Target, a four helix bundle protein from the Bacteroidota/Chlorobiota group: MEKNNLCERLLKFAVDVILYLRTIKNSIETIDMKRQLVKSSTSSGANYEESQGSPTKPDAKTKIGISLKEMRESNYFLRIFNKLELGDINKNESLVKESVELKLILASIINKL

Starting minibinder, 68 residues: MSKTLRRLKRILMIVLAIANNGGKPVPVDPDPDDDPTSEDFVFLYDDPELIAHMIRLLRAYARREAAQ

Predicted structure:
């Protein structure tokens, strides 16, 4: 039950990141960070989802560890865009908050493995 | 297919079409949810690692929905 909710939150987070990033005009200053954030947010969700089918606990823990690392990176880039006041600020602030919550959840799961 | 997963698939299809069009925007079908134009996704097309991450996420969730 908890893991179904987290899987859906991570998928929604990745899609919402892409939809937020479309509100930031492409420029030489922003385009690399936009790409990195898409990579980290989608990788976070994919690693967590794949961990749910892992054949062993160590393999699952490795994938969840990667998911957490990528969520931390997502939070970092979102905070950069927040500081630069880029794009839809309401969408940005919602994603910053969600990325913090997702980090805490992923860390808690790792600590219990 | 959930609305979120349909949106991801649509985004990926647009990105791949841009890649096949030399990086230039392509016409997209309208969507009742007020979908973006292909220009909004041009920043994604020429990064194979990024495209692979999007495909990986889509596959992982497609397997989950098929198992339900």
């Amino acid at each position: 039950m908890e893991k179904n909710n987290l899987c859906e939150r991570l998928l929604k987070f990745a899609v919402d990141v892409i939809l937020y990033l479309r509100t930031i005009k492409n420029s030489i200053e922003t385009i690399d960070m936009k790409r990195q954030l898409v990579k980290s947010s989608t990788s976070s969700g994919a690693n967590y989802e794949e961990s749910q089918g892992s054949p062993t606990k160590p393999d699952a823990k490795t994938k969840i560890g990667i998911s957490l690392k990528e969520m931390r990176e997502s939070n970092y880039f979102l905070r950069i865009f927040n500081k630069l006041e880029l794009g839809d600020i309401n969408k940005n602030e919602s994603l910053v908050k969600e990325s913090v919550e997702l980090k805490l959840i992923l860390a808690s799961i790792i600590n219990k493995l | 297919m959930s609305k979120t997963l349909r949106r991801l698939k649509r985004i990926l299809m647009i990105v791949l079409a841009i890649a096949n069009n030399g990086g230039k925007p392509v016409p997209v079908d309208p969507d009742p949810d007020d979908d973006p134009t292909s220009e909004d996704f041009v920043f994604l097309y020429d990064d194979p690692e990024l495209i692979a991450h999007m495909i990986r996420l889509l596959r992982a969730y497609a397997r989950r929905e098929a198992a339900q």

The site was almost entirely helical. Target L11, V15, I18, I31, V38 and A46 offered nonpolar surface, with basic R22, R35 and K39 and acidic E8, E49 and E50 alongside. Nothing was measured experimentally: all structures and binding outcomes were computed.

Introduced into the binder's second helix, F43->Y gave an improved predicted affinity. The phenylalanine had rested against target L21, I31, K34 and V38. Tyrosine left L21, added packing with target N26 and R35, and kept the backbone hydrogen bond to R35, while binder H53 reached target S43. A ring with a polar tip may have better suited this mix of polar and nonpolar neighbors. The mutant became the template, the design on which the next mutation was made.

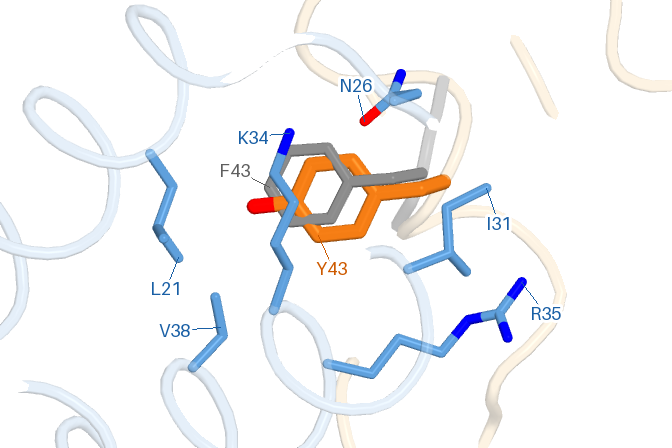
Binder F43->Y, with the old side chain gray, the new one orange, and target L21, N26, I31, K34, R35 and V38 blue. The close-ups each come from a single predicted structure, whose polar contacts are dashed; the text goes by what most predictions agree on, which may be fewer bonds.

In the predictions, L57->A appeared highly unfavorable to binding when placed in the template. From the third helix, the leucine had covered target L11, T42, G45 and A46. The mutant could not be placed reliably on the target, so its contacts were unknown. Small target residues leave a hollow, which alanine was probably too short to fill. L57 stayed.

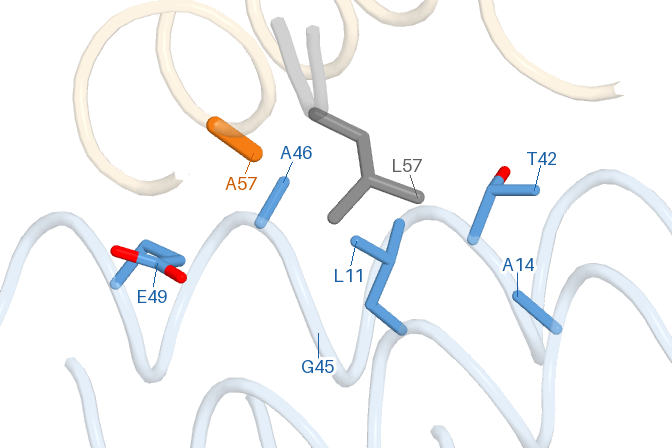
Binder L57->A with target L11, T42, G45 and A46.

With Y61->A, a turn farther along that helix, the binder was predicted to hold the target much more firmly. Tyrosine had touched target C7, L11 and E49 and hydrogen bonded to the C7 backbone. Alanine touched only L11, but binder R64 gained a salt bridge to target E8, and binder H53 met target T42. Removing the ring may have let the whole helix settle better. This mutant became the template.

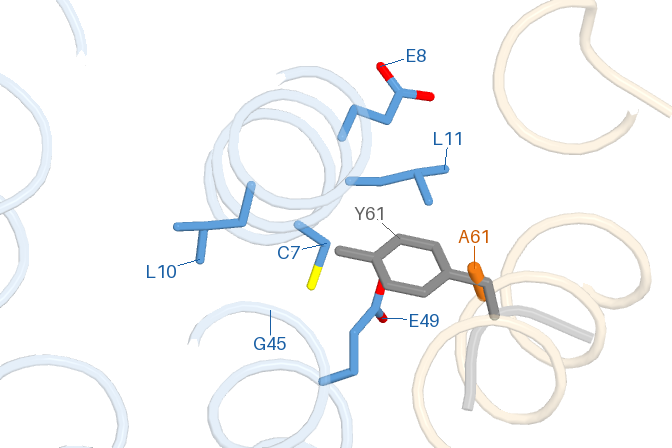
Binder Y61->A with target C7, E8, L11 and E49.

For the Y43->T mutant, modelled binding deteriorated. Threonine still met target N26 and I31 and kept the backbone hydrogen bond to R35, but no longer lay against K34, R35 or V38. Binder L44 also lost target V38. The short side chain apparently could not span the surface that a ring covered, and Y43 was retained.

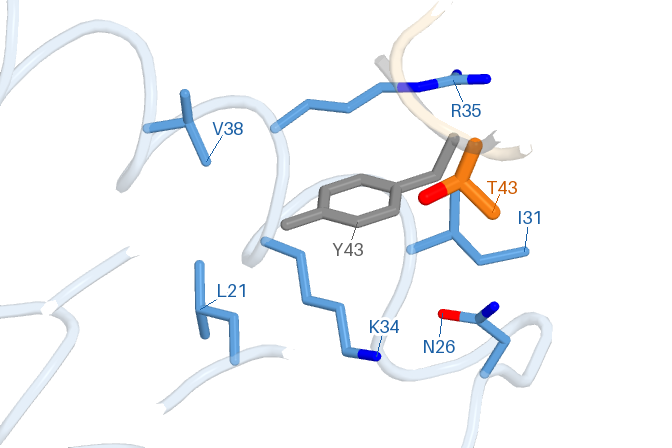
Binder Y43->T with target N26, I31, K34, R35 and V38.

Introduced into the loop before the second helix, P36->L raised the computed affinity. Proline had only grazed target R22, whereas leucine packed against it. A salt bridge to R22 passed from binder D34 to D35, which also gained a backbone hydrogen bond there. Elsewhere, binder R7 met target V15 and binder Y43 left target V38. Covering the arginine's hydrocarbon stem may have helped, as may freeing the loop from proline's constraint. L36 joined the template.

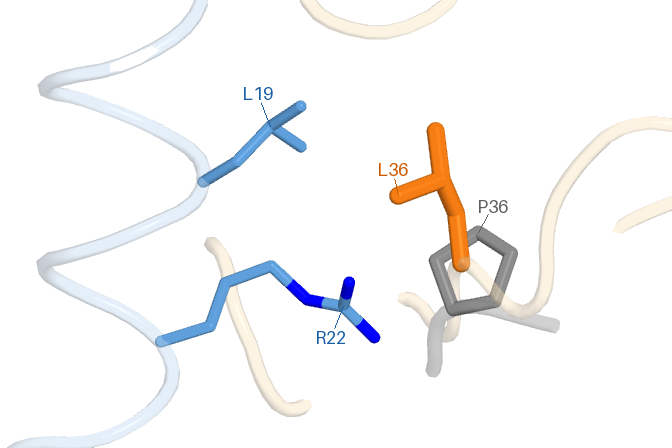
Binder P36->L with target L19 and R22.

Placed in this template, D40->I was predicted to be very unfavorable to binding. The aspartate, in the second helix, had both touched target R22 and formed a salt bridge with it. Isoleucine kept only the packing, and binder F41 lost its own contact with R22. The likely cost was taking a polar partner away from the charged end of the arginine. The mutation was dropped.

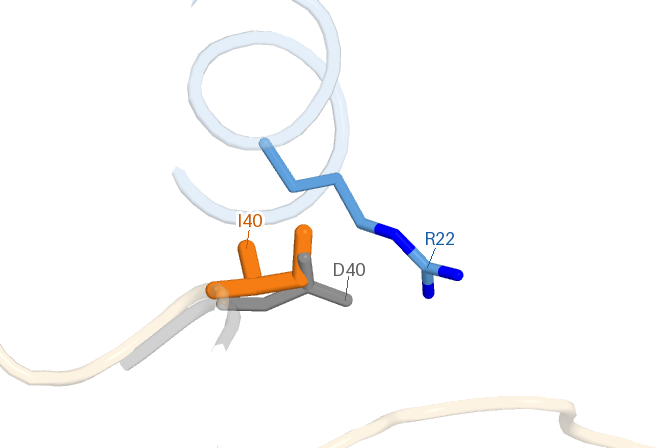
Binder D40->I beside target R22.

With H53->N in the third helix, the modelled binder held the target about as firmly. Histidine had leaned on target K39, T42 and S43. Asparagine kept the last two and hydrogen bonded to the K39 backbone, while binder D47 picked up packing against K39. The exchanges seemed to balance, and the template kept H53.

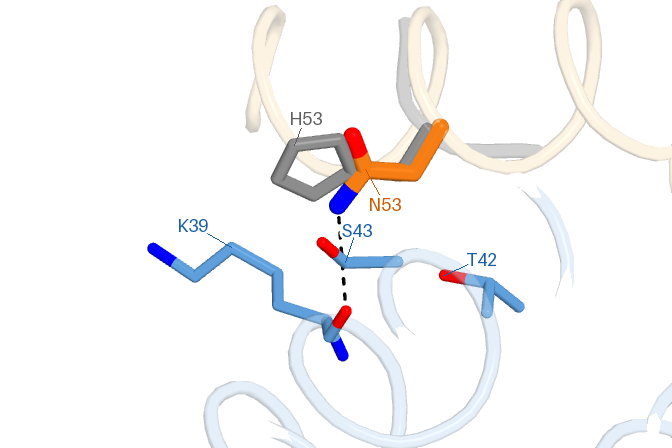
Binder H53->N with target K39, T42 and S43.

For the V42->K mutant, predicted binding deteriorated sharply. This second-helix valine had made no lasting contact with the target. Lysine reached target N26 and I31, and binder D47 gained a salt bridge to target R35, but binder T4 in the first helix came away from target L11, K12 and V15. The lysine may have shifted the binder at the expense of that nonpolar patch. V42 stayed.

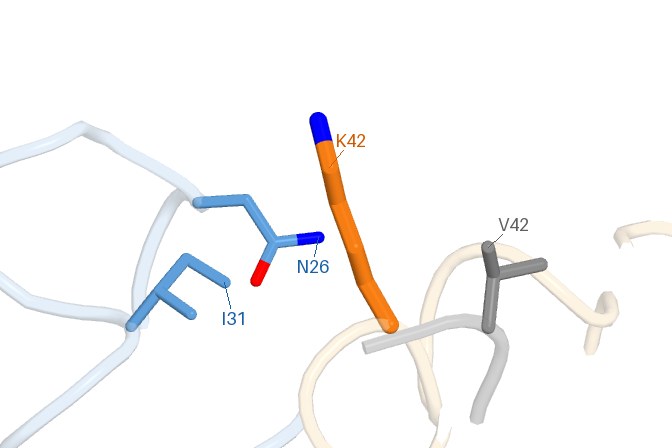
Binder V42->K with target N26 and I31.

Introduced into the binder's loop, L36->Q compromised the predicted affinity. Glutamine scarcely met target R22, where leucine had packed, and binder D35 lost its backbone hydrogen bond to that arginine. This suggested that leucine's nonpolar side chain contributed something beyond the removal of proline. The template kept L36.

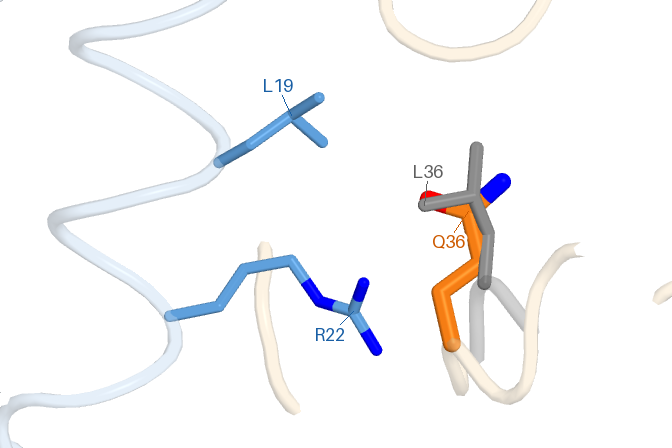
Binder L36->Q with target L19 and R22.

When modelled in the template, D40->Q seemed inconsequential for binding. Glutamine still lay against target R22 and replaced the salt bridge with a hydrogen bond, although R22 lost its packing with binder L36 and its backbone hydrogen bond with binder D35. Set beside the isoleucine result, this implied that position 40 needed a polar partner for the arginine, with the charge optional. D40 remained.

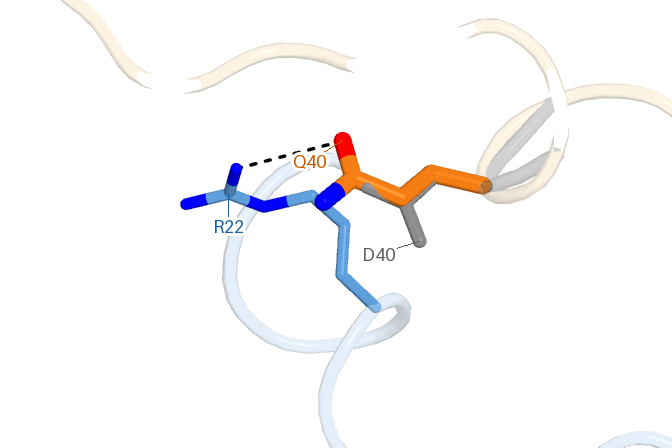
Binder D40->Q beside target R22.

With D35->N in the loop, the binder was expected to hold the target about as firmly as before. The backbone hydrogen bond to target R22 survived, and the salt bridge became a hydrogen bond. Here too, a neutral amide appeared able to stand in for a carboxylate. The template was unchanged.

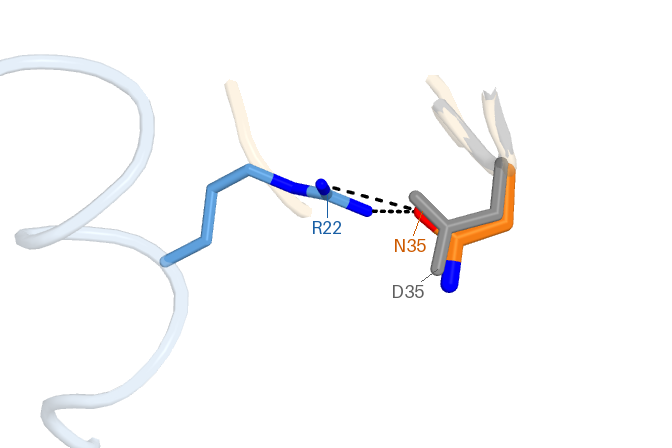
Binder D35->N beside target R22.

For the L44->H mutant, computed binding weakened. Leucine, in the second helix, had sat against target V38. Histidine lost that contact and only brushed target I31, K34 and R35. A flat, polar ring was probably a poor match for the valine's methyl groups, and L44 was kept.

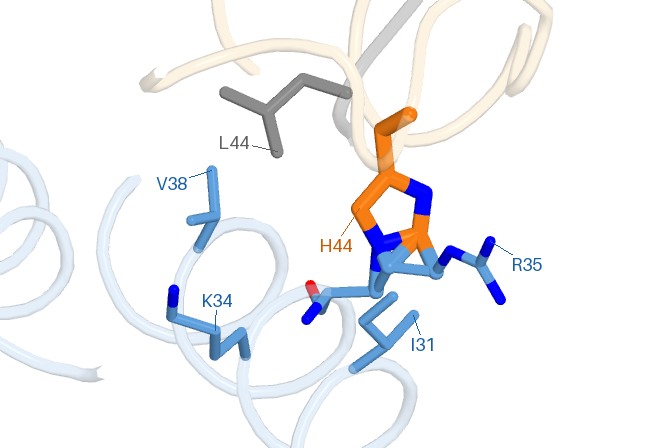
Binder L44->H with target I31, K34, R35 and V38.

Introduced into the third helix, A61->V left the predicted affinity about the same. Valine kept the contact with target L11 and added target E49, while binder L5 slipped off L11. There seemed to be room for a small branched side chain, though no net benefit from one. A61 stayed.

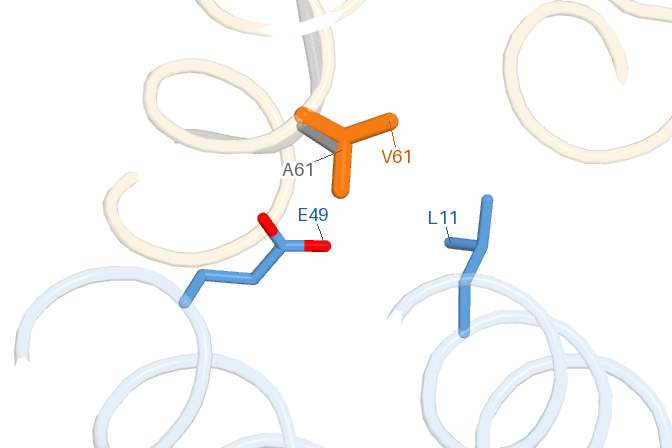
Binder A61->V with target L11 and E49.

In the template's first helix, I11->V appeared to matter little to computed binding. Both side chains rested on target I18, so the extra carbon of isoleucine was presumably dispensable for this nonpolar contact. The mutation was not carried forward.

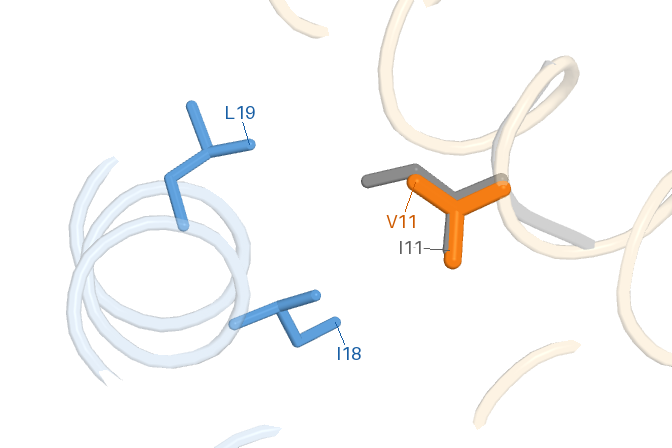
Binder I11->V with target I18 and L19.

With L50->G in the third helix, the binder's predicted grip was about the same. Leucine had lain across target R35, V38 and K39, whereas glycine hardly reached K39 and T42. However, binder Y43 regained target V38, and binder D46 formed a salt bridge with target R35. These neighbors may have made up for the missing side chain. The template kept L50.

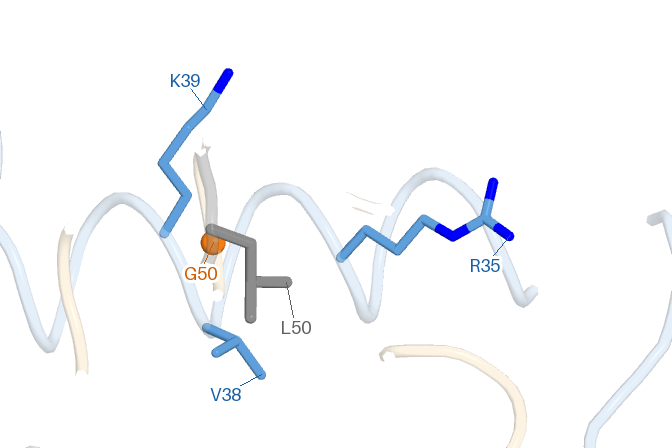
Binder L50->G with target R35, V38 and K39.

For the A61->R mutant, binding was predicted to deteriorate. Arginine kept alanine's contact with target L11, packed against target E49 and formed salt bridges with both E8 and E49. Binder R64 lost its own bridge to E8, so the new pairing partly displaced an existing one, and the added bulk probably cost more than the charge returned. The mutant was set aside.

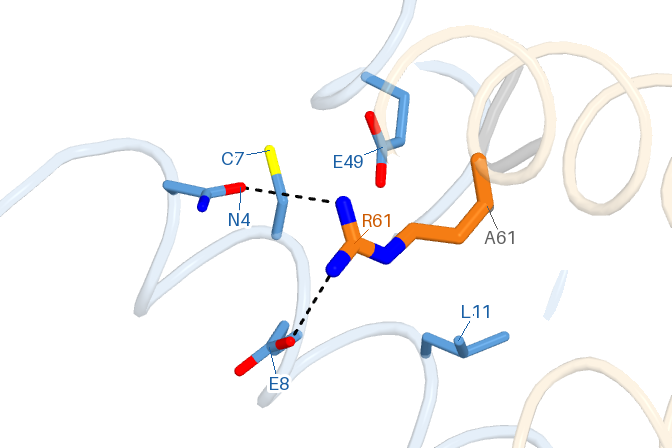
Binder A61->R with target E8, L11 and E49.

Introduced into the binder, L50->A conserved the modelled affinity. Of the leucine's partners, alanine retained only target K39. Binder Y43 gained target V38 and lost I31, while target R35 gained a salt bridge with binder D46 and packing with D47. As with glycine, nearby residues appeared to compensate. The template stood.

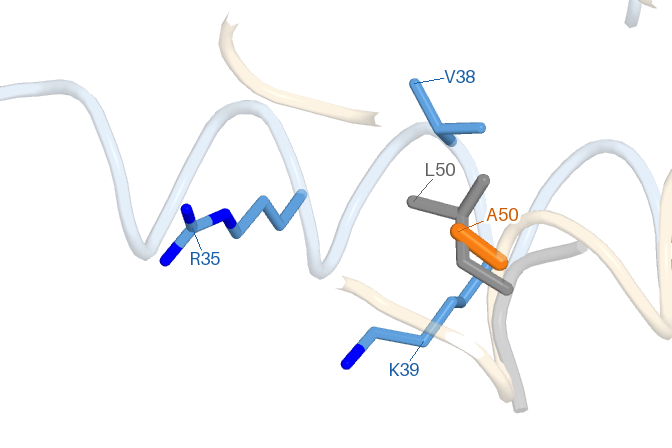
Binder L50->A with target R35, V38 and K39.

Placed in the template, L50->I seemed neutral for predicted binding. Isoleucine touched target R35 and K39 but not V38. Together with glycine and alanine, it suggested that the leucine contributed little net binding despite its place in the interface. L50 remained.

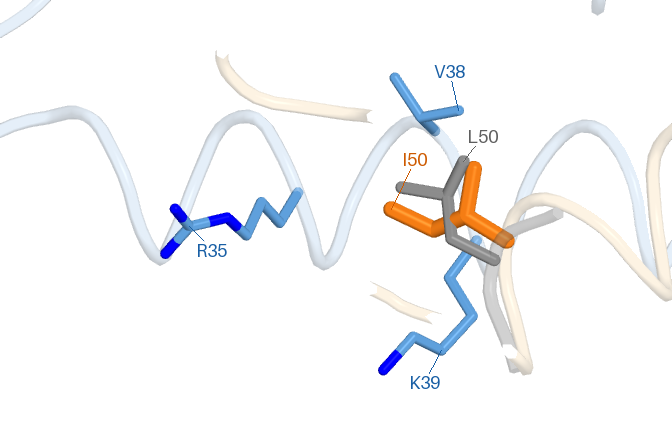
Binder L50->I with target R35, V38 and K39.

With A61->L, the binder was predicted to hold the target far less firmly. Leucine added target E49 to alanine's contact with L11, just as the tolerated valine had, so the contacts alone did not explain the loss. Limited room was a plausible reason: tyrosine and arginine had also fared worse than alanine, with arginine perhaps cushioned by its flexibility and salt bridges. A61 was kept.

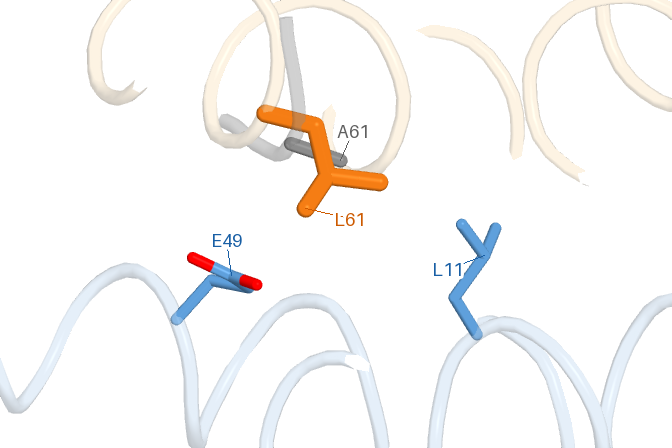
Binder A61->L with target L11 and E49.

The best design overall carried F43->Y, Y61->A and P36->L. Its interface was modelled with confidence, and its predicted binding ranked far above that of the start.

Final sequence: MSKTLRRLKRILMIVLAIANNGGKPVPVDPDPDDDLTSEDFVYLYDDPELIAHMIRLLRAAARREAAQ

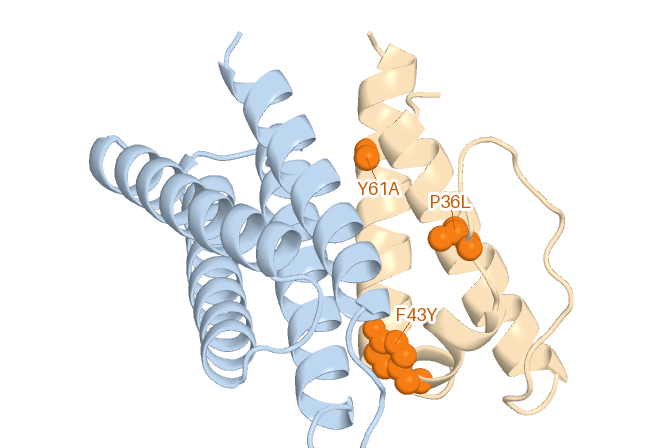
The whole final complex, with the target pale blue, the binder pale orange, and the side chains that differ from the start as orange spheres.

Against this target, the predictions favored a third helix with leucine at binder position 57, over target L11, T42, G45 and A46, and a small residue, alanine or valine, at 61. In the second helix they favored an aromatic ring at 43, tyrosine ahead of phenylalanine, and leucine at 44 against target V38. Around target R22 they preferred mixed chemistry: leucine at binder position 36 for packing, and hydrogen-bonding groups at 35 and 40, where either acid could singly give way to an amide. Binder positions 11, 50 and 53 tolerated the replacements tried.

The changes predicted to weaken binding were shrinking binder residue 57 or 43, placing a large side chain at 61, making 36 or 44 polar, and putting isoleucine at 40 or lysine at 42. Added contacts, even salt bridges, were no guarantee of better computed binding, which seemed to favor side chains that fitted their own patch while leaving the rest of the binder well seated.